Mutations in a nanobody designed against a RelE-family toxin

The target is the RelE-family toxin of a Bifidobacterium toxin-antitoxin system.

Target sequence: MKRFSLNFYSSEDGLKPIEIFLDNISDRKLLAKILRDFSLLEDFGNKLRSSHSKYLRGGIFELRSKQSTNIVRCFYFFQHDNQIILTHGIVKKQNAVPAEEIVKAMNYKTDWEKRNR

Starting nanobody, numbered sequentially like the target: QVQLQESGGGLVQTGGSLRLSCKASGRTSNIFGMAWSRQAPGKQREFVASIYLRFGTTYYSGSVKGRFTVSRDNAKETVYLQMNDLKPEDSAVYYCAAHAISPDPDDDDDIIYWGRGTQVTVSS

All structures and effects are computed rather than measured, and come from comparing predicted interfaces.

The first mutant changes F to Y at position 55 and T to I at 57 in CDR2, and A to L at 100 and I to P at 101 in CDR3. The set is expected to help greatly. Y55 keeps the old ring's contacts with target L6 and F38 and adds hydrogen bonds to E42 and the backbone of F38 and S39. I57 reaches target L22 and L31 as well as L35, plausibly because a larger, nonpolar side chain suits this leucine patch. Binder Y52 gains hydrogen bonds to target S39 and the L35 backbone, while binder D106 loses its salt bridge to target R49. Neither L100 nor P101 makes a lasting contact. No mutation can be credited alone, and all four pass into the parent, the design on which further mutants are built.

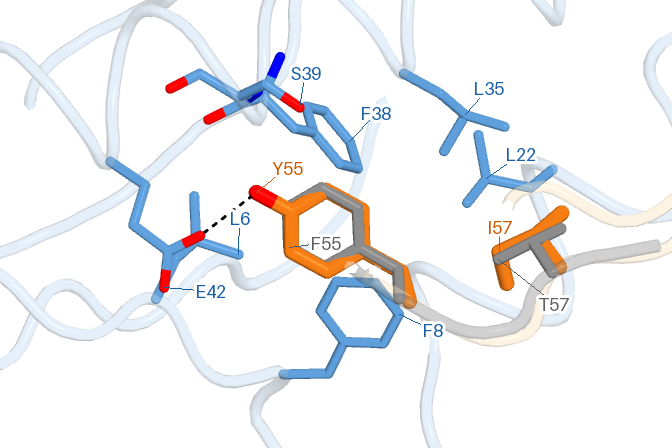
F to Y at 55 and T to I at 57 near target L6, L22, L35, F38, S39 and E42, with old side chains gray, new ones orange and target residues blue. Each close-up shows one of several predicted models, with close polar atoms joined by dashes; the text goes by what most predictions agree on, which may be fewer bonds.

Changing Y to F at position 55, L to A at 100, D to N at 110 and I to V at 112 is predicted to be very harmful. The pose shifts. F55 rests against target L6 and F8 but has no hydroxyl for hydrogen bonding, and binder Y52 loses its hydrogen bonds too. In CDR3, the salt bridge from D110 to target R36 becomes a hydrogen bond from N110, while binder D108 gains a salt bridge to target K33. The lost polar contacts in CDR2 are a possible cause. The parent stays.

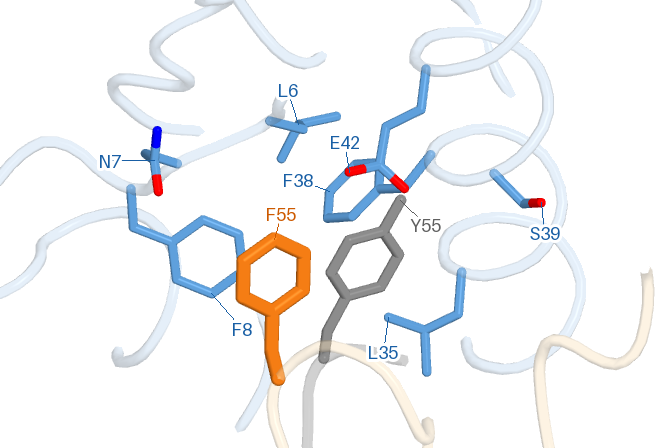
Y to F at 55 near target L6, F8, F38, S39 and E42.

Another mutant combines F to L at position 32, Y to G at 55, I to V at 57 and D to S at 110. It is expected to hurt badly, and cannot be placed reliably on the target. In the parent, F32 of CDR1 and D110 both meet target R36, while Y55 and I57 cover nonpolar surface. All four side chains shrink, which may leave too little to hold the interface together.

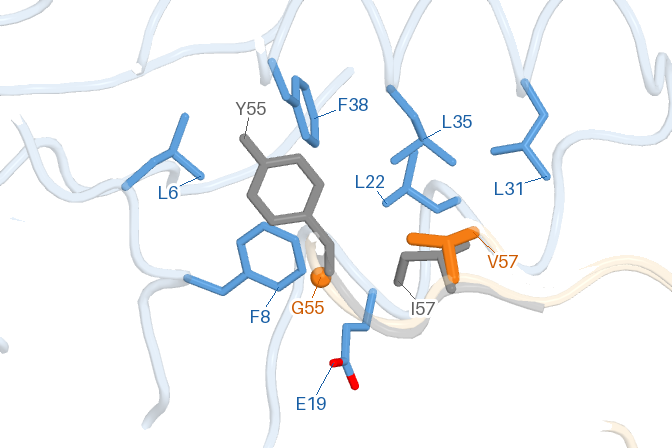
Y to G at 55 and I to V at 57, with the mutant overlaid on the parent's pose, near target L6, L22, L31, L35 and F38.

With F to Y at position 32, Y to R at 55, T to R at 58 and D to T at 110, the effect is predicted to be harmful. The nanobody adopts a different pose. R55 leaves target L6 and F38, forming a salt bridge with D43 and a hydrogen bond to the F4 backbone, but it lies near the like charge of target R3. Y32 still meets target R36, R58 finds no regular partner, and T110 trades the R36 salt bridge for a backbone hydrogen bond with target Q67. The new polar contacts apparently fail to replace the old fit.

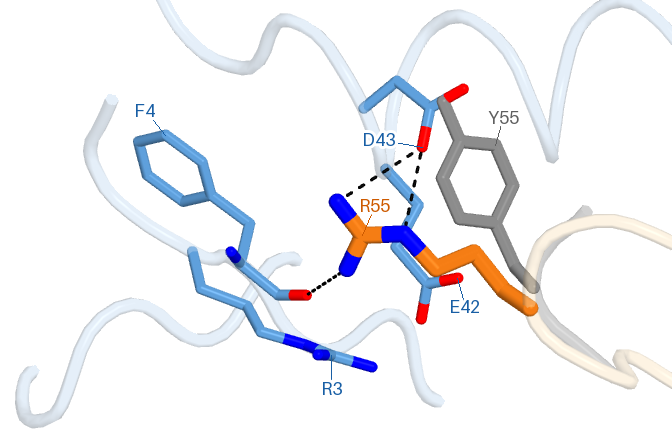
Y to R at 55, with the parent overlaid on the new pose, near target R3, F4, E42 and D43.

Y to F at position 55, L to A at 100, P to I at 101 and I to V at 112 are together expected to hurt severely. F55 retains contact with target L6 and F38 and I101 reaches target L40, but the pose moves and the hydrogen bonds of binder residues 52 and 55 disappear. Since I57 remains, isoleucine there seems insufficient to sustain the parent's advantage.

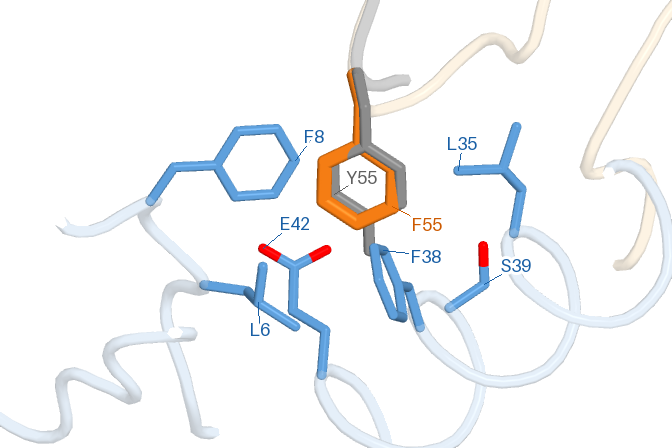
Y to F at 55 near target L6, L35, F38, S39 and E42.

A single mutation, I to K at position 57, is predicted to be highly harmful. No dependable pose emerges. The parent's isoleucine sits against target L22, L31 and L35, where a lysine would probably have to bury its charge among side chains that cannot compensate for it.

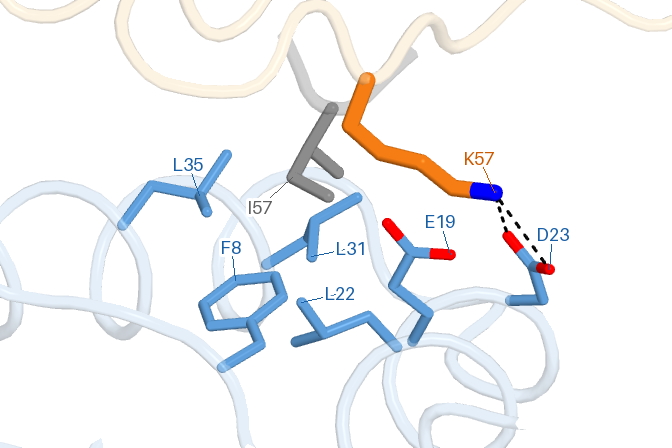
I to K at 57 near target E19, L22, L31 and L35.

The next mutant carries Y to F at position 55, I to T at 57, P to I at 101 and I to V at 112, and is expected to hurt. In a shifted pose, F55 contacts target L6, F8 and F38, T57 touches L31 and L35 but misses L22, and I101 leans on R36. Binder R54 gains a hydrogen bond to the target L6 backbone, while residues 52 and 55 lose theirs. The contacts do not explain why this costs less than the related mutant with I57 and A100.

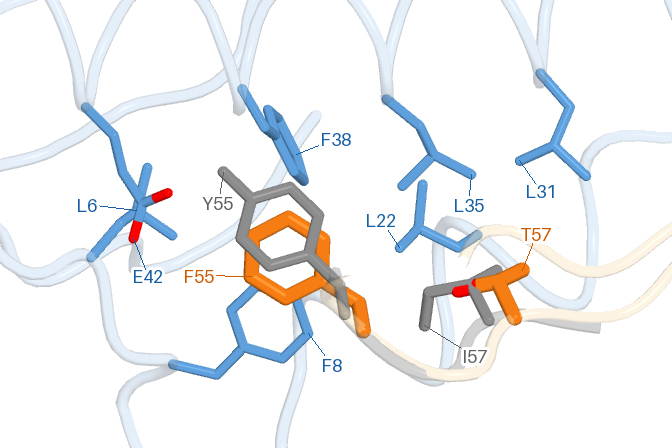
Y to F at 55 and I to T at 57 near target L6, L22, L31, L35 and F38.

Y to F at position 52, I to L at 57, D to L at 108 and D to N at 110 make a set predicted to be strongly harmful. The complex has no trustworthy arrangement. F52 lacks the hydroxyl with which the parent can reach target S39 and the L35 backbone, leucine branches differently from isoleucine, and CDR3 loses two negative charges near target R36. These effects cannot be separated.

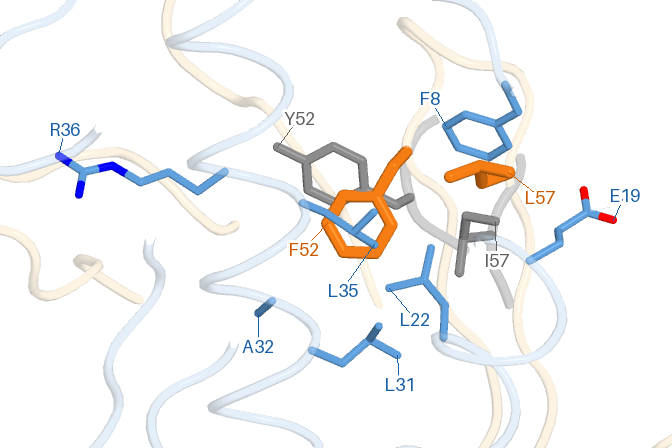
I to L at 57 and Y to F at 52 near target L22, L31, L35 and R36.

On its own, R to Q at position 54 in CDR2 is expected to hurt a great deal. The prediction no longer settles on a pose. The parent's arginine lies against target S39 and forms salt bridges with E42 and D43. Glutamine is shorter and neutral, so the result suggests that this acidic pair calls for a long, positive side chain.

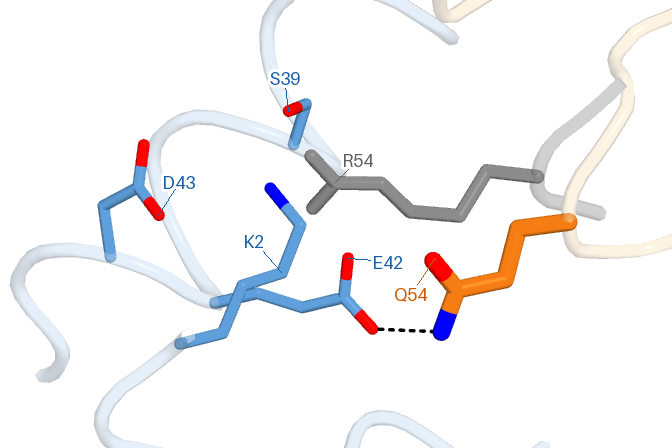
R to Q at 54 near target S39, E42 and D43.

A mutant with R to S at position 54, Y to Q at 59, D to Y at 108 and D to R at 110 is predicted to be very harmful. The pose shifts, and S54 only grazes target K2, leaving the salt bridges to E42 and D43 behind. Q59 stays against target R28 and L31 but loses the tyrosine's hydrogen bond to the S26 backbone. Y108 finds target K33 and H52, and R110 gives up R36 to brush A32. The CDR3 contacts appear to be a poor exchange for those lost in CDR2.

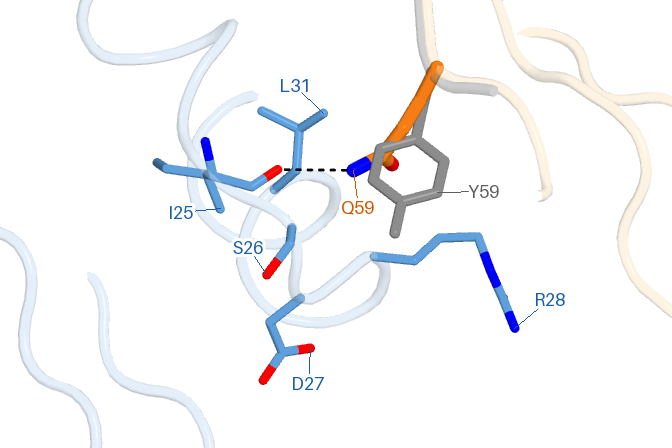
Y to Q at 59 near target S26, R28 and L31.

Combining Y to F at position 55, G to D at 56, D to P at 110 and I to V at 112 is expected to hurt. With the nanobody displaced, F55 meets target L6 and F8 without hydrogen bonds, and binder R54 loses its salt bridge to target D43. D56 and P110 have no consistent partners, though binder D108 pairs with target K33. Every return to F55 has fared worse than the parent, which points to the hydroxyl, but each also carries V112 and other mutations.

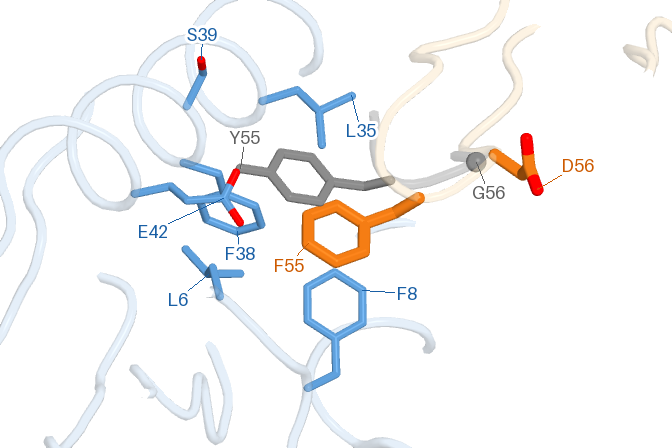
Y to F at 55 and G to D at 56 near target L6, F8, F38 and E42.

For Y to E at position 55, I to T at 57, Y to H at 59 and D to N at 108, the predicted effect is severely harmful. The nanobody's placement becomes uncertain. E55 would put a negative charge near target E42 and remove a ring from L6 and F38, while T57 and H59 offer less nonpolar surface around target L31. Any of these could contribute.

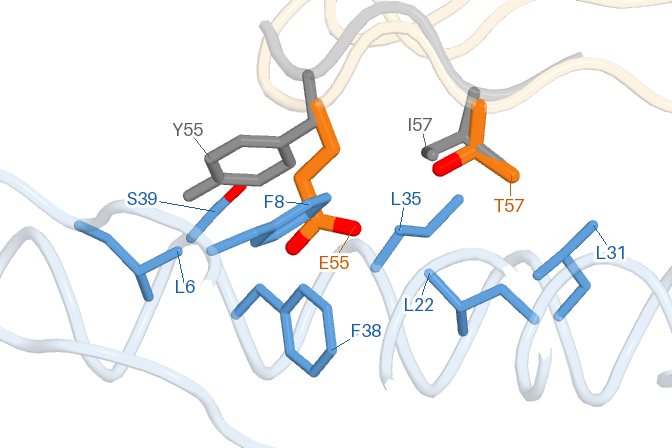
Y to E at 55 and I to T at 57, with the mutant overlaid on the parent's pose, near target L6, L22, L31, L35 and F38.

Taken alone, F to L at position 32 is expected to hurt greatly, and yields no reliable complex. The parent's ring lies against target R36. Leucine is also hydrophobic but has no flat aromatic face, which may be what the arginine favors.

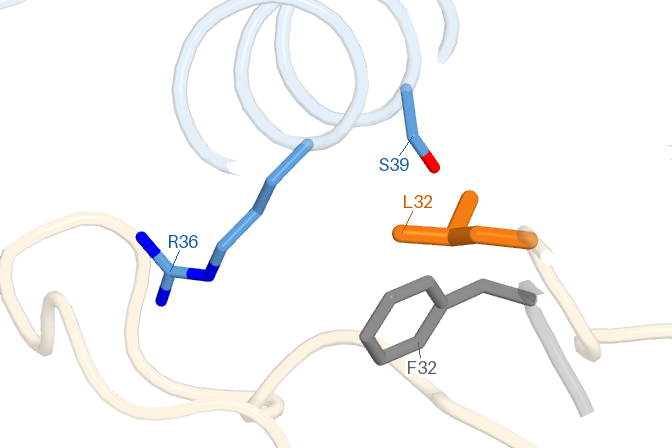
F to L at 32 near target R36 and S39.

Y to D at position 59, in CDR2, is predicted to be very harmful. The pose is left in doubt. Tyrosine spans target S26, R28 and L31 and hydrogen bonds to the S26 backbone. Aspartate is probably too short and polar to do the same, even with a positive arginine nearby.

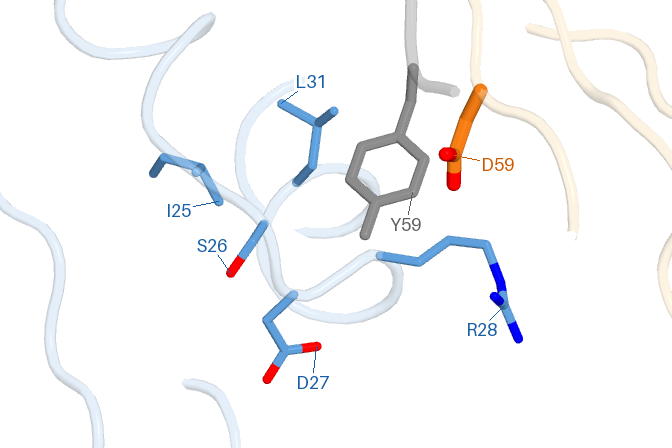
Y to D at 59 near target S26, D27, R28 and L31.

Together, Y to F at position 52, R to N at 54, I to F at 57 and D to K at 110 are expected to hurt badly. No convincing pose is found. N54 cannot form the salt bridges to target E42 and D43, a likely liability given the glutamine result. F52 also lacks a hydroxyl, F57 may crowd the target's leucines, and K110 brings a like charge toward target R36.

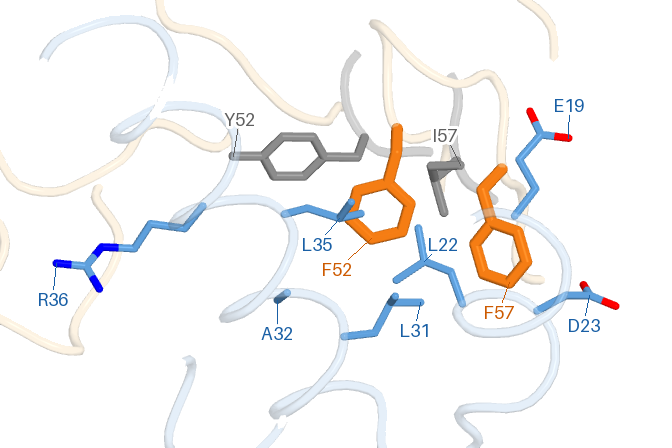
I to F at 57 and Y to F at 52 near target L22, L31, L35 and R36.

The single mutation D to F at position 110 is predicted to be helpful. The salt bridge to target R36 goes, and F110 makes only glancing contact with target A32. Binder F32 gains contact with target L35, while binder Y52 exchanges its hydrogen bonds and its R36 contact for packing against target L31 and A32. The benefit may therefore be indirect, through a better nonpolar fit of these rings. Evidently neither the salt bridge nor the Y52 hydrogen bonds are essential. This mutant becomes the parent.

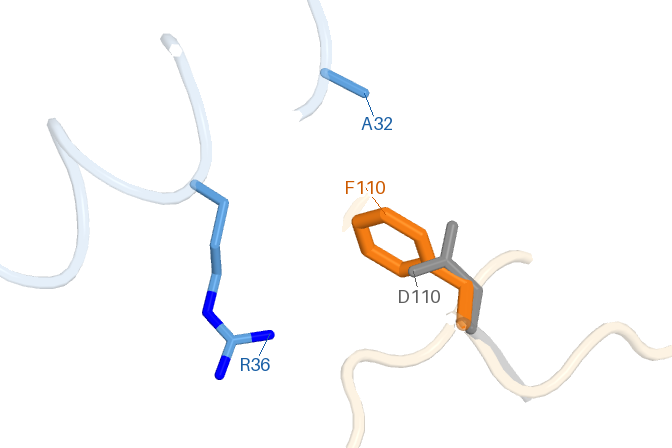
D to F at 110 near target A32 and R36.

In the new parent, F to I at position 32 is expected to hurt severely. The nanobody has no well-defined place on the target. F32 contacts both L35 and R36 of the target, and the smaller, branched isoleucine presumably cannot cover the same surface.

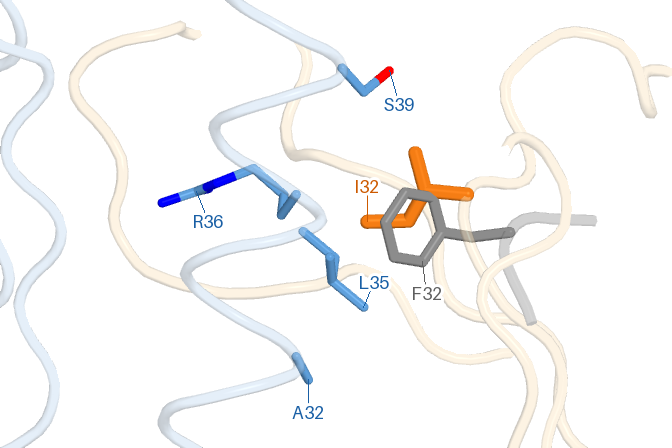
F to I at 32 near target A32, L35, R36 and S39.

R in place of F, that is, F to R at position 32, is predicted to be highly harmful. Here too the pose is unresolved. Arginine would remove the ring from target L35 and set a positive charge beside R36. Like the leucine and isoleucine results, this is consistent with a need for an aromatic side chain.

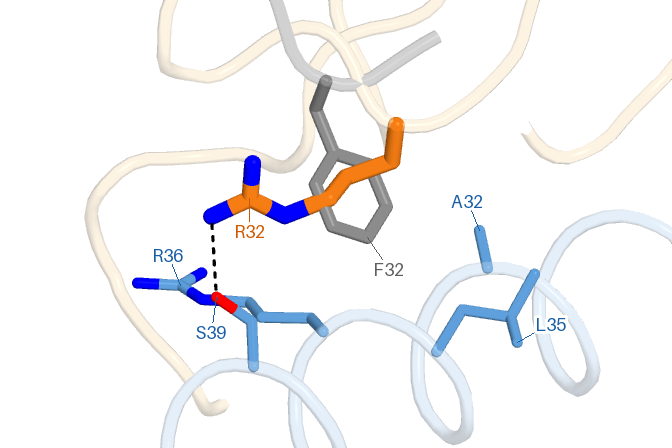
F to R at 32 near target A32, L35, R36 and S39.

The best design overall is the current parent, which differs from the start by Y55, I57, L100, P101 and F110. Its modelled interface is confident, and these mutations together are expected to help greatly.

Final sequence: QVQLQESGGGLVQTGGSLRLSCKASGRTSNIFGMAWSRQAPGKQREFVASIYLRYGITYYSGSVKGRFTVSRDNAKETVYLQMNDLKPEDSAVYYCAAHLPSPDPDDDDFIIYWGRGTQVTVSS

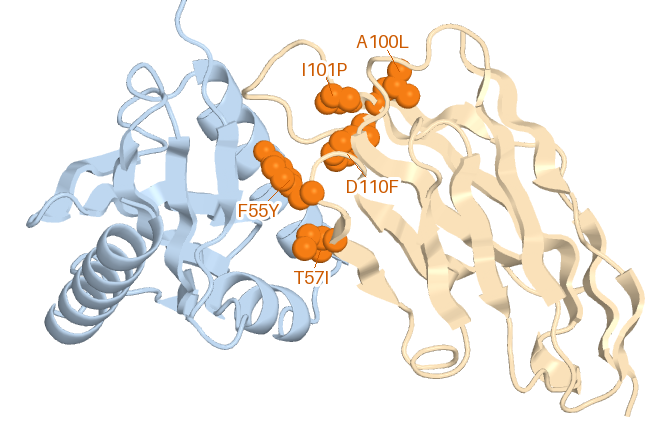
The whole final complex, with the target pale blue, the binder pale orange and the side chains that differ from the start as orange spheres.

The predictions favor a binder that covers the target's helical face from L31 to D43 and its neighboring residues, mainly with CDR2. Single mutations support an aromatic ring at binder position 32 against target L35 and R36, arginine at 54 for E42 and D43, a nonpolar side chain such as isoleucine at 57 for L22, L31 and L35, and tyrosine at 59 for S26, R28 and L31. Tyrosine at 55, joining nonpolar contact with hydrogen bonds around target F38, S39 and E42, is also favored, though it is never tested alone. Binder Y52 and framework F47 add packing against the target. CDR3 contacts target R36 and L40, and its D106 and D108 pair with target R49 and K33, but position 110 does better with phenylalanine than with aspartate. The predictions argue against placing a charge on the leucine patch, neutralizing position 54, or replacing the rings at 32 and 59 with aliphatic or charged side chains.